# Point mutations in a helical minibinder against FliT

## The starting design

The starting design was a 68-residue minibinder, made of two helices joined by a short loop, that lay against the helices of the protein FliT from Andreprevotia. Every structure and binding outcome described here came from prediction, and none from measurement.

Target sequence: MAVPDVSIIVQAMHALAARFNEAVSRGDWQAVFDAMPQWQVLQGQLRDIDWQAMAPAQRDALAQSLRNLQTLVDGLAEHAEAWRPELAALLQGSTTSSKLQQAYR

Starting binder sequence: MTKEELLELLEELEEYMRERKKLSREIAEEIRESGGASEDARNVVKIYFMMNKNFEKAFDILKKAIKA

Modelled complex:
């Protein structure tokens, strides 16, 4: 029975999340959606890890990789939070010239 | 690193993801209330929510595998 190396799985997840951050920064939403099945495959492989077979060095590498993933989550958060000022402005005022133009025309 | 130390890290990361999921839900609600948010804003928040949920699930899977 071949048990995947957890560090390889998590490193691949890190690389994929970095690709998601890059795609978001350039507005390529479809690249993220297209690659999501790859994330699901990697996530599923985590269920097969034989924890008791892991050496202490593998545990340390896993912990470091998990902390590195947190940085990528922060990047996505920054992209989403950047929209809050625009959303606040929309909530405070909603009059649009096109609605008035349509009604007037 | 001990088993207990790794489990503690995963619990810490799960709590972090729950806070991020709450934040993403707040932003999504602001989008819904605004009525005029751009497609770009909707997609960014959708991706942010999806990734928060995905990471939370991954950490839960690892935690359960370690506890087994």
């Amino acid at each position: 029975m071949a048990v995947p190396d957890v560090s390889i799985i998590v490193q691949a997840m890190h690389a994929l999340a970095a690709r998601f951050n890059e795609a978001v920064s350039r507005g390529d939403w479809q690249a993220v959606f297209d690659a999501m099945p790859q994330w699901q495959v990697l996530q599923g492989q985590l269920r097969d890890i034989d924890w008791q077979a892991m050496a202490p060095a593998q545990r340390d590498a896993l912990a470091q990789s998990l902390r590195n993933l947190q940085t990528l989550v922060d990047g996505l958060a920054e992209h989403a939070e950047a929209w809050r000022p625009e959303l606040a402005a929309l909530l405070q005022g909603s009059t649009t010239s096109s609605k008035l133009q349509q009604a007037y025309r | 690193m001990t088993k207990e130390e790794l489990l503690e890290l995963l619990e810490e990361l799960e709590e972090y993801m729950r806070e991020r999921k709450k934040l993403s839900r707040e932003i999504a609600e602001e989008i819904r209330e605004s009525g005029g948010a751009s497609e770009d804003a909707r997609n960014v928040v959708k991706i942010y929510f999806m990734m928060n949920k995905n990471f939370e699930k991954a950490f839960d899977i690892l935690k359960k595998a370690i506890k087994a």

The binder's first helix ran along the target from W51 and A63 to L91, passing the charged residues D74, E81 and R84. Its second helix returned across a more aromatic surface, formed by target W83, W29, F33 and W39, and ended beside W51. Each mutant was built on the running best, initially this design, and compared with it.

## V45→A

Binder V45, in the second helix, only grazed target A80. Shortening it to alanine was predicted to be neutral, and the mutation was not kept. A45 made marginal contact with target L87, while binder L9 lost its packing against target R67. The valine's extra methyl groups probably contributed little to the interface.

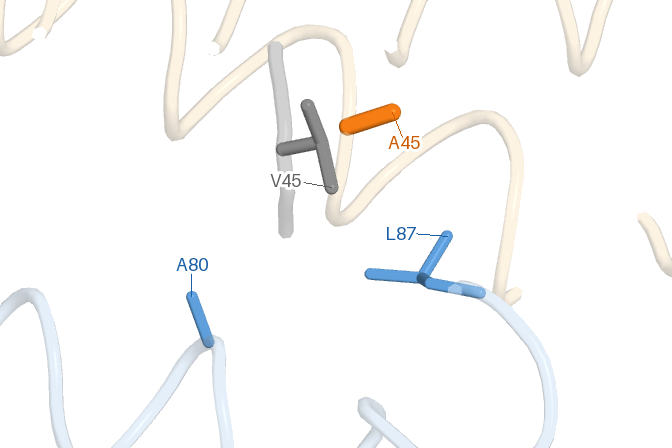
Binder V45→A, with the old side chain in gray, the new one in orange, and target A80 and L87 in blue. Each close-up shows one of several predicted models, with close polar atoms joined by dashes; the description keeps to bonds found in a majority of the models.

## L23→Y

In the first helix, binder L23 rested against target E81. With tyrosine in its place, predicted binding was about the same, so leucine stayed. Y23 found no stable partner on the target, and the salt bridge from binder R20 to E81 disappeared, suggesting that neither of these contacts with E81 was essential.

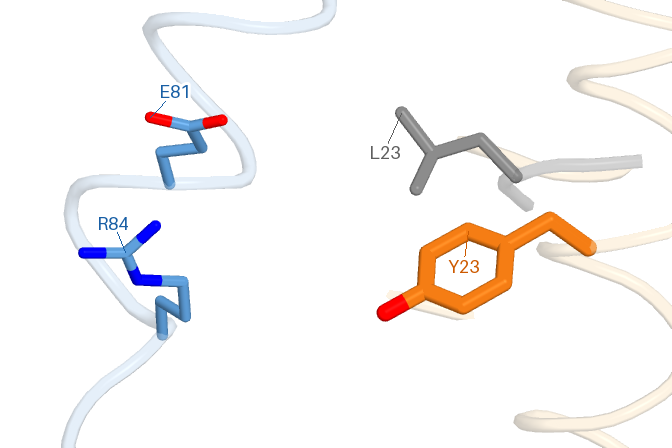
Binder L23→Y beside target E81 and R84.

## A65→Y

Binder A65, near the end of the second helix, lightly brushed target L46 and W51. The tyrosine mutant was predicted to bind far worse and was discarded. It could not be placed reliably on the target. A plausible reason was that the aromatic ring did not fit a space previously occupied by a methyl group.

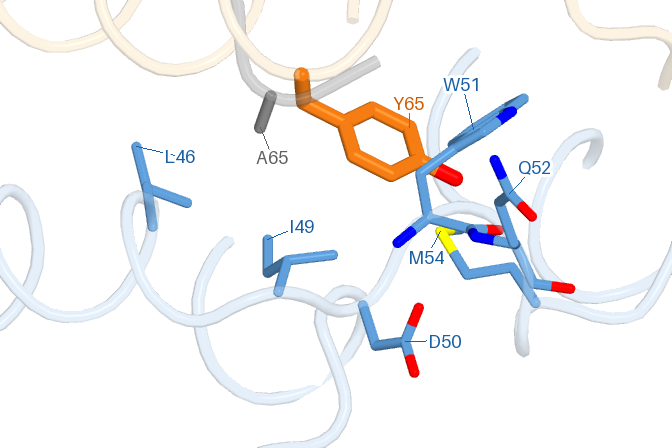
Binder A65→Y, laid onto the earlier design's pose, with target L46, I49 and W51.

## E33→R

Binder E33 lay late in the first helix, just within reach of target L91. Reversing its charge with arginine left predicted binding essentially unchanged, and glutamate was retained. R33 met L91 just as lightly, as might be expected of a peripheral position facing mostly solvent.

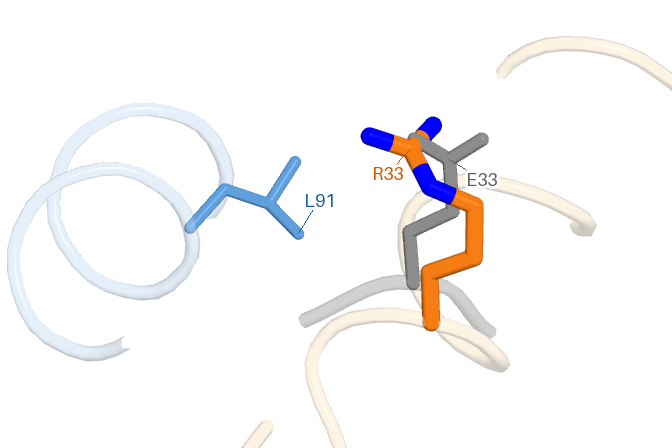
Binder E33→R near target L91.

## E30→Q

Binder E30, in the first helix, formed a salt bridge with target R84. Its replacement by glutamine, similar in size but uncharged, was predicted to be neutral and was not adopted. Q30 only skimmed target L90 and L91. Binder S38 gained a backbone hydrogen bond with target E86, and binder R20 lost its bridge to target E81. The pairing with R84 thus seemed dispensable, or its loss was offset elsewhere.

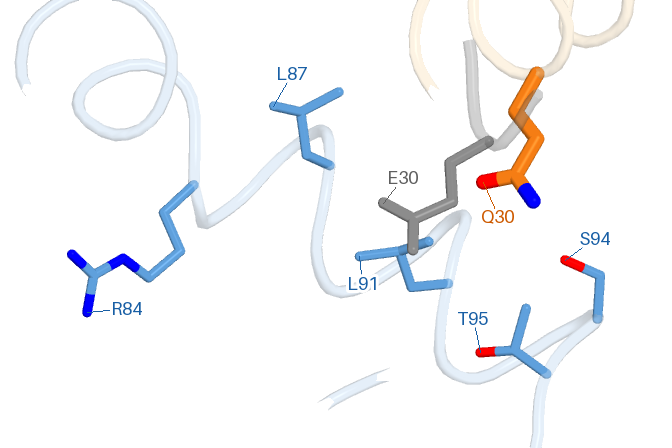
Binder E30→Q with target R84, L87 and L91.

## A58→E

Glutamate was next placed at binder A58, a second-helix residue that sat against target Q43. This mutant was predicted to bind about as well as the running best, which stood. E58 hydrogen-bonded to target W39 and packed against Q43 and L46, and new backbone hydrogen bonds appeared elsewhere. However, binder L9, V44 and I47 lost contact with target L66, W83 and V24, respectively, so the gains may have been cancelled by poorer hydrophobic packing.

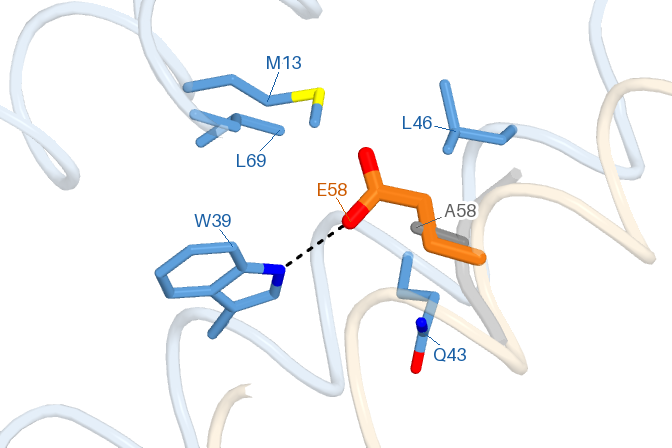
Binder A58→E among target W39, Q43 and L46.

## Y16→I

From the first helix, binder Y16 lay across target Q70 and V73 and hydrogen-bonded to D74. Isoleucine was predicted to weaken binding and was rejected. I16 kept only a faint contact with Q70, and binder R20 lost its bridge to target E81, although binder M1's neighbour along the helix, L6, gained a contact, as did S38. The shorter, branched side chain probably could replace neither the ring's broad surface nor its hydroxyl group.

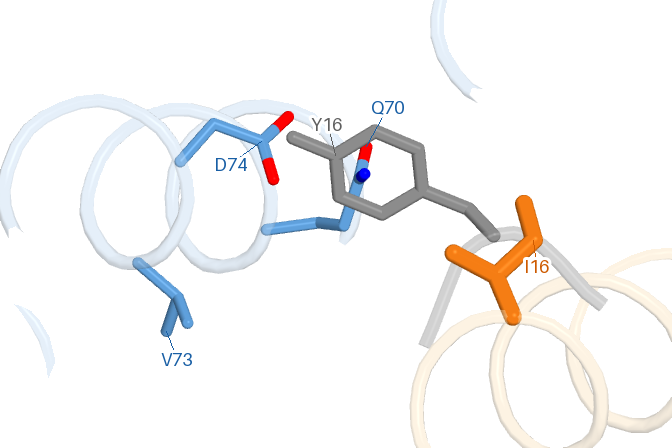
Binder Y16→I facing target Q70, V73 and D74.

## N43→K

Binder N43, early in the second helix, packed against target W29. Mutation to lysine was predicted to impair binding, so asparagine remained. No dependable arrangement of the complex emerged, leaving the cause uncertain, but a long, charged side chain may have suited this aromatic patch less well than a compact amide.

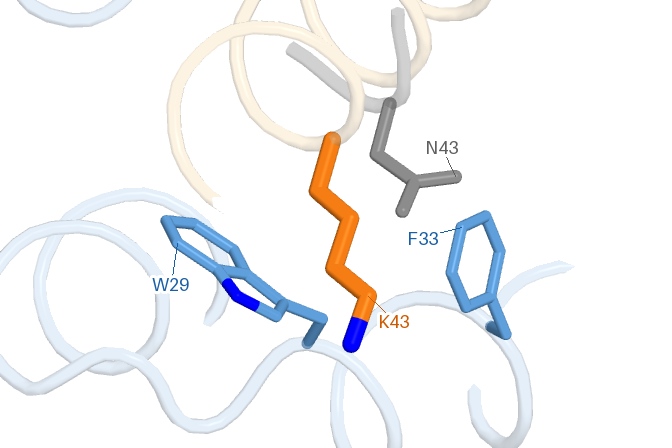
Binder N43→K beside target W29 and F33.

## A37→S

In the connecting loop, binder A37 made glancing contact with target L87 and L90. Serine was predicted to be deleterious here and was not carried forward. S37 had no persistent target contact, and binder L9 no longer packed against target L66. The hydroxyl may have been unfavorable beside the leucines or altered the loop, though such faint contacts explained little.

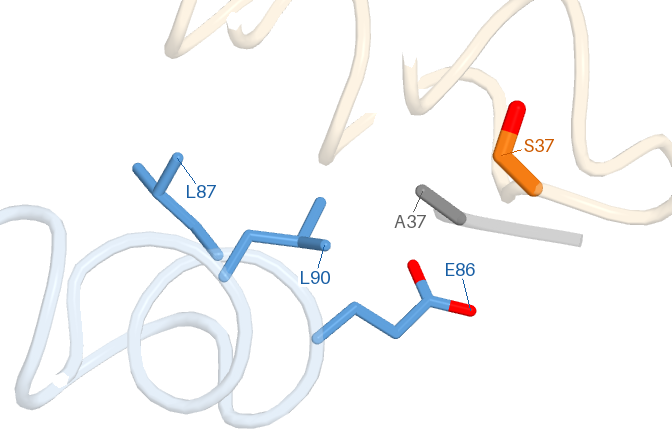
Binder A37→S near target E86, L87 and L90.

## L6→M

Binder L6, near the start of the first helix, contacted target W51 and A63. Methionine was predicted to improve binding, and this mutant became the running best. M6 kept both contacts and also reached target L62. On the adjacent helix, binder L62 and A65 gained packing against target I49 and R47, respectively. The longer, unbranched side chain probably fitted this hydrophobic patch better and let the helix ends settle against it.

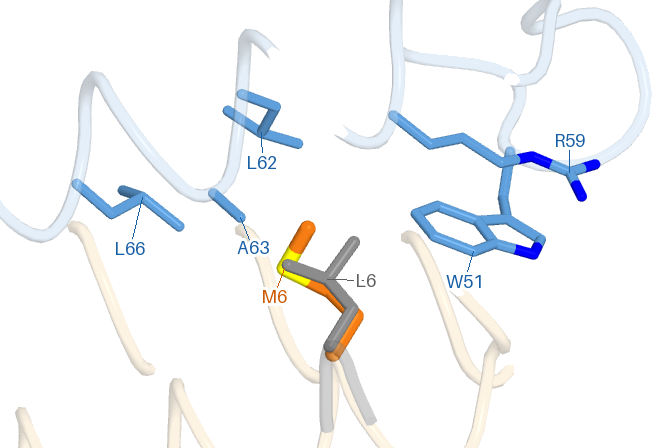
Binder L6→M with target W51, L62 and A63.

## K57→R

In the design now carrying M6, binder K57 of the second helix leaned on target Q43. Exchanging it for arginine made no appreciable difference to predicted binding, and lysine was kept. R57 still met Q43 but lay near the like charge of target R47, while binder I27 and S34 lost contact with target A80 and L90. One long, positive side chain apparently served as well as the other.

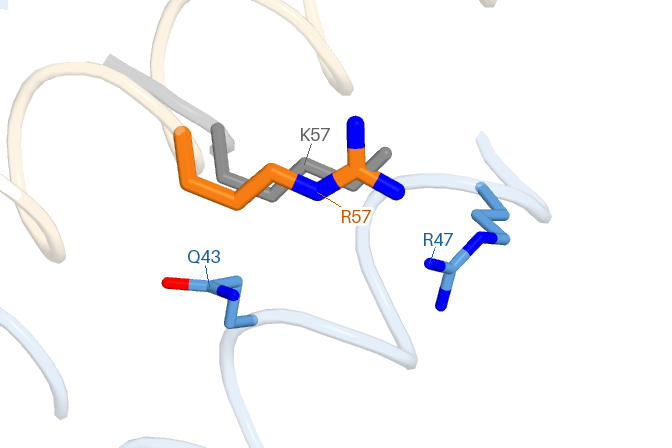
Binder K57→R beside target Q43 and R47.

## I66→V

At the end of the second helix, binder I66 packed against target W51. The valine mutant was predicted to bind similarly and did not displace the running best. V66 preserved the contact, which suggested that a smaller branched side chain was enough to meet the tryptophan.

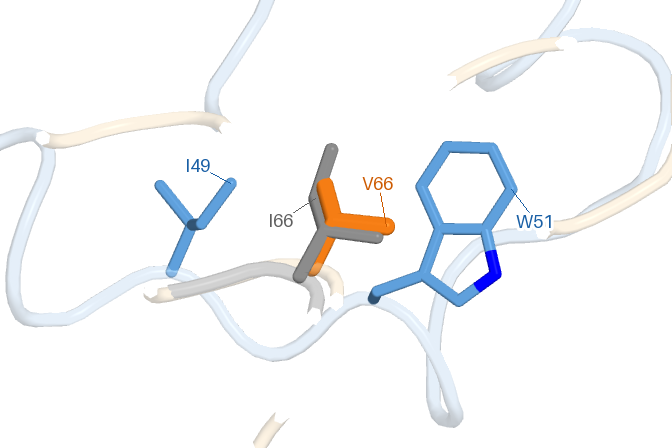
Binder I66→V with target I49 and W51.

## M17→E

Binder M17, midway along the first helix, rested on target V73. Glutamate at this position was predicted to weaken binding severely and was rejected. The mutant had no trustworthy bound pose. Placing a carboxylate against valine would likely strip it of water without offering a polar partner in return.

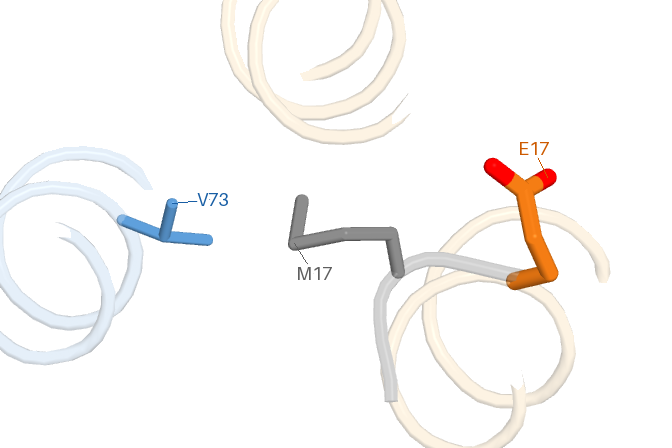
Binder M17→E, laid onto the earlier design's pose, next to target V73.

## E30→K

Binder E30, still paired with target R84, was this time changed to lysine. The mutation was predicted to be strongly deleterious and was dropped. The complex could not be modelled with confidence. Because glutamine had been tolerated in the starting design, loss of the salt bridge alone was an unlikely explanation, and repulsion between lysine and R84 fitted both results better.

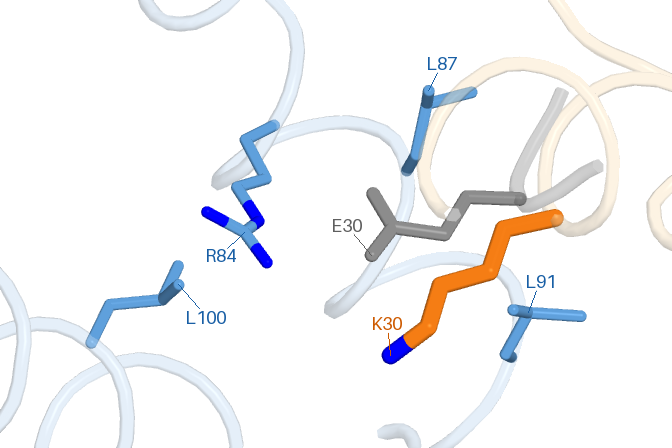
Binder E30→K with target R84, L87 and L91.

## R20→H

In the running best, binder R20 of the first helix formed a salt bridge with target E81. The histidine mutant was predicted to bind better, and H20 was carried forward with M6. In place of that bridge, H20 packed against target V73 and hydrogen-bonded to D74, while binder I27 gained contact with E81. The compact ring probably suited a spot where a nonpolar and an acidic residue lay side by side.

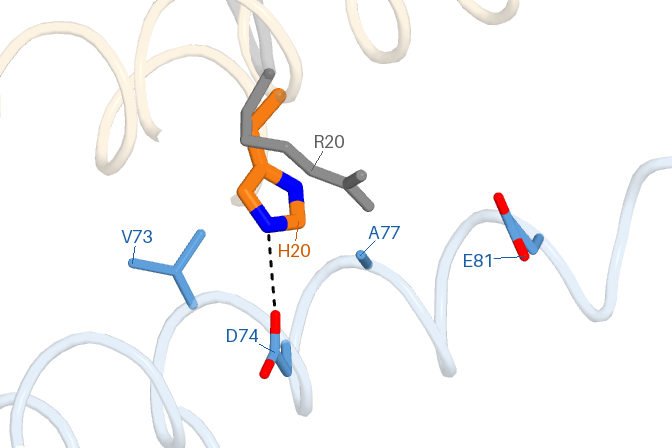
Binder R20→H among target V73, D74, A77 and E81.

## A41→S

Binder A41, early in the second helix, sat against target W83. Introducing serine was predicted to impair binding, and alanine was retained. S41 still touched W83, but binder H20 lost its hydrogen bond to target D74, and binder V44 and A65 lost packing against target V24 and I49. A hydroxyl against the indole ring may have shifted the binder enough to disturb distant contacts.

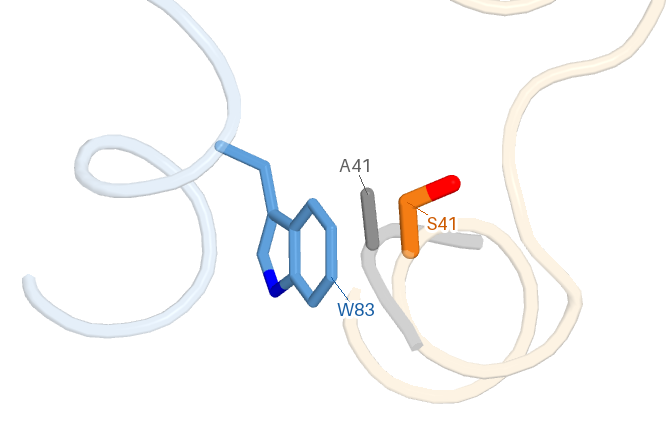
Binder A41→S against target W83.

## N52→A

Binder N52, in the middle of the second helix, scarcely reached target V73. Trimming it to alanine was predicted to strengthen binding, and A52 joined M6 and H20 in the running best. Its own contact remained marginal, but binder Y16, I47 and Y48 gained packing against target D74, L76 and V73, respectively. The benefit was probably indirect, with a small, helix-favoring residue letting its neighbors sit closer to the target.

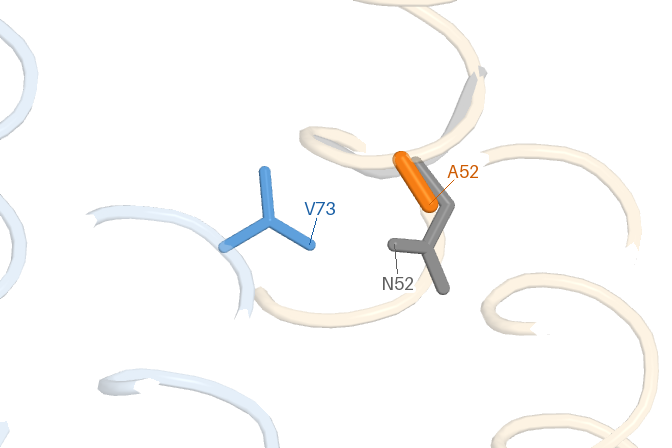
Binder N52→A near target V73.

## Y48→A

Binder Y48 extended from the second helix over target V73, L76, A77 and A80. With alanine there, the design was predicted to bind worse, so tyrosine stayed. A48 reached only L76, which binder I47 no longer contacted. A salt bridge gained between binder E26 and target R84 apparently could not make up for the surface left uncovered.

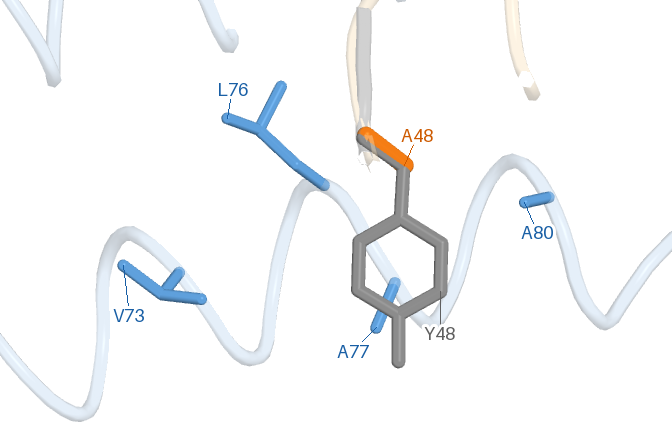
Binder Y48→A with target V73, L76, A77 and A80.

## L9→F

Binder L9, in the first helix, lay against target A63 and R67. Phenylalanine was predicted to be neutral and was not adopted. F9 kept those contacts and added target L66, and binder F55 gained target A17 and Q70, but binder L13 lost L66. The larger ring seemed to redistribute the packing without improving it.

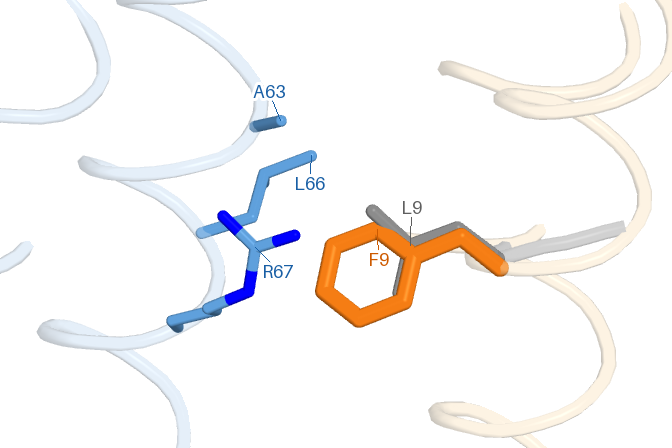
Binder L9→F beside target A63, L66 and R67.

## The design carrying L6→M, R20→H and N52→A

The best design overall combined L6→M, R20→H and N52→A. It was predicted to bind far better than the starting design, and its interface was modelled with confidence.

Final binder sequence: MTKEEMLELLEELEEYMREHKKLSREIAEEIRESGGASEDARNVVKIYFMMAKNFEKAFDILKKAIKA

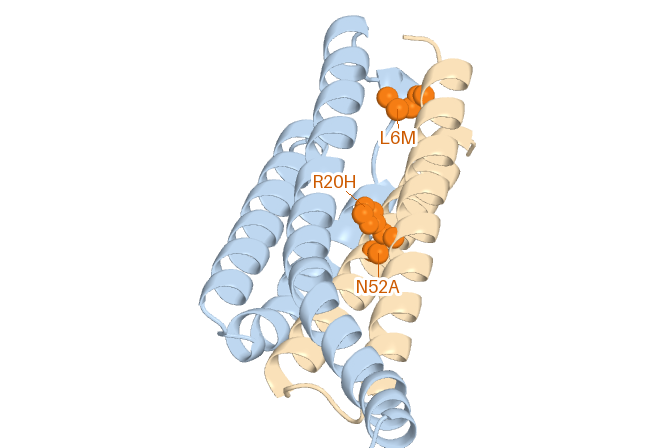
The whole final complex, with the target in pale blue, the binder in pale orange, and side chains that differ from the start as orange spheres.

## What the predictions favored against FliT

The predictions favored a long, largely hydrophobic interface with rings at its center. Binder Y16 and H20 each combined packing with a hydrogen bond to target D74, Y48 covered the target helix from V73 to A80, and M17 supplied a nonpolar contact with V73. Binder V44, I47, M51 and F55 also packed extensively, although their roles were not tested by mutation. Near target W51, methionine was preferred to leucine at binder position 6, whereas positions 9 and 66 accepted the hydrophobic alternatives tried.

Small side chains mattered too, even where they made little contact. Alanine was favored over asparagine at binder position 52, over serine at 37 and 41, and strongly over tyrosine at 65. Positions 23, 33, 45, 57 and 58 tolerated their substitutions, and the salt bridges to target E81 and R84 appeared expendable. The predictions argued against removing the rings at binder positions 16 and 48, adding bulk at 65 or placing lysine at 43, and they weighed heavily against a negative charge at 17, beside target V73, or a positive charge at 30, beside target R84.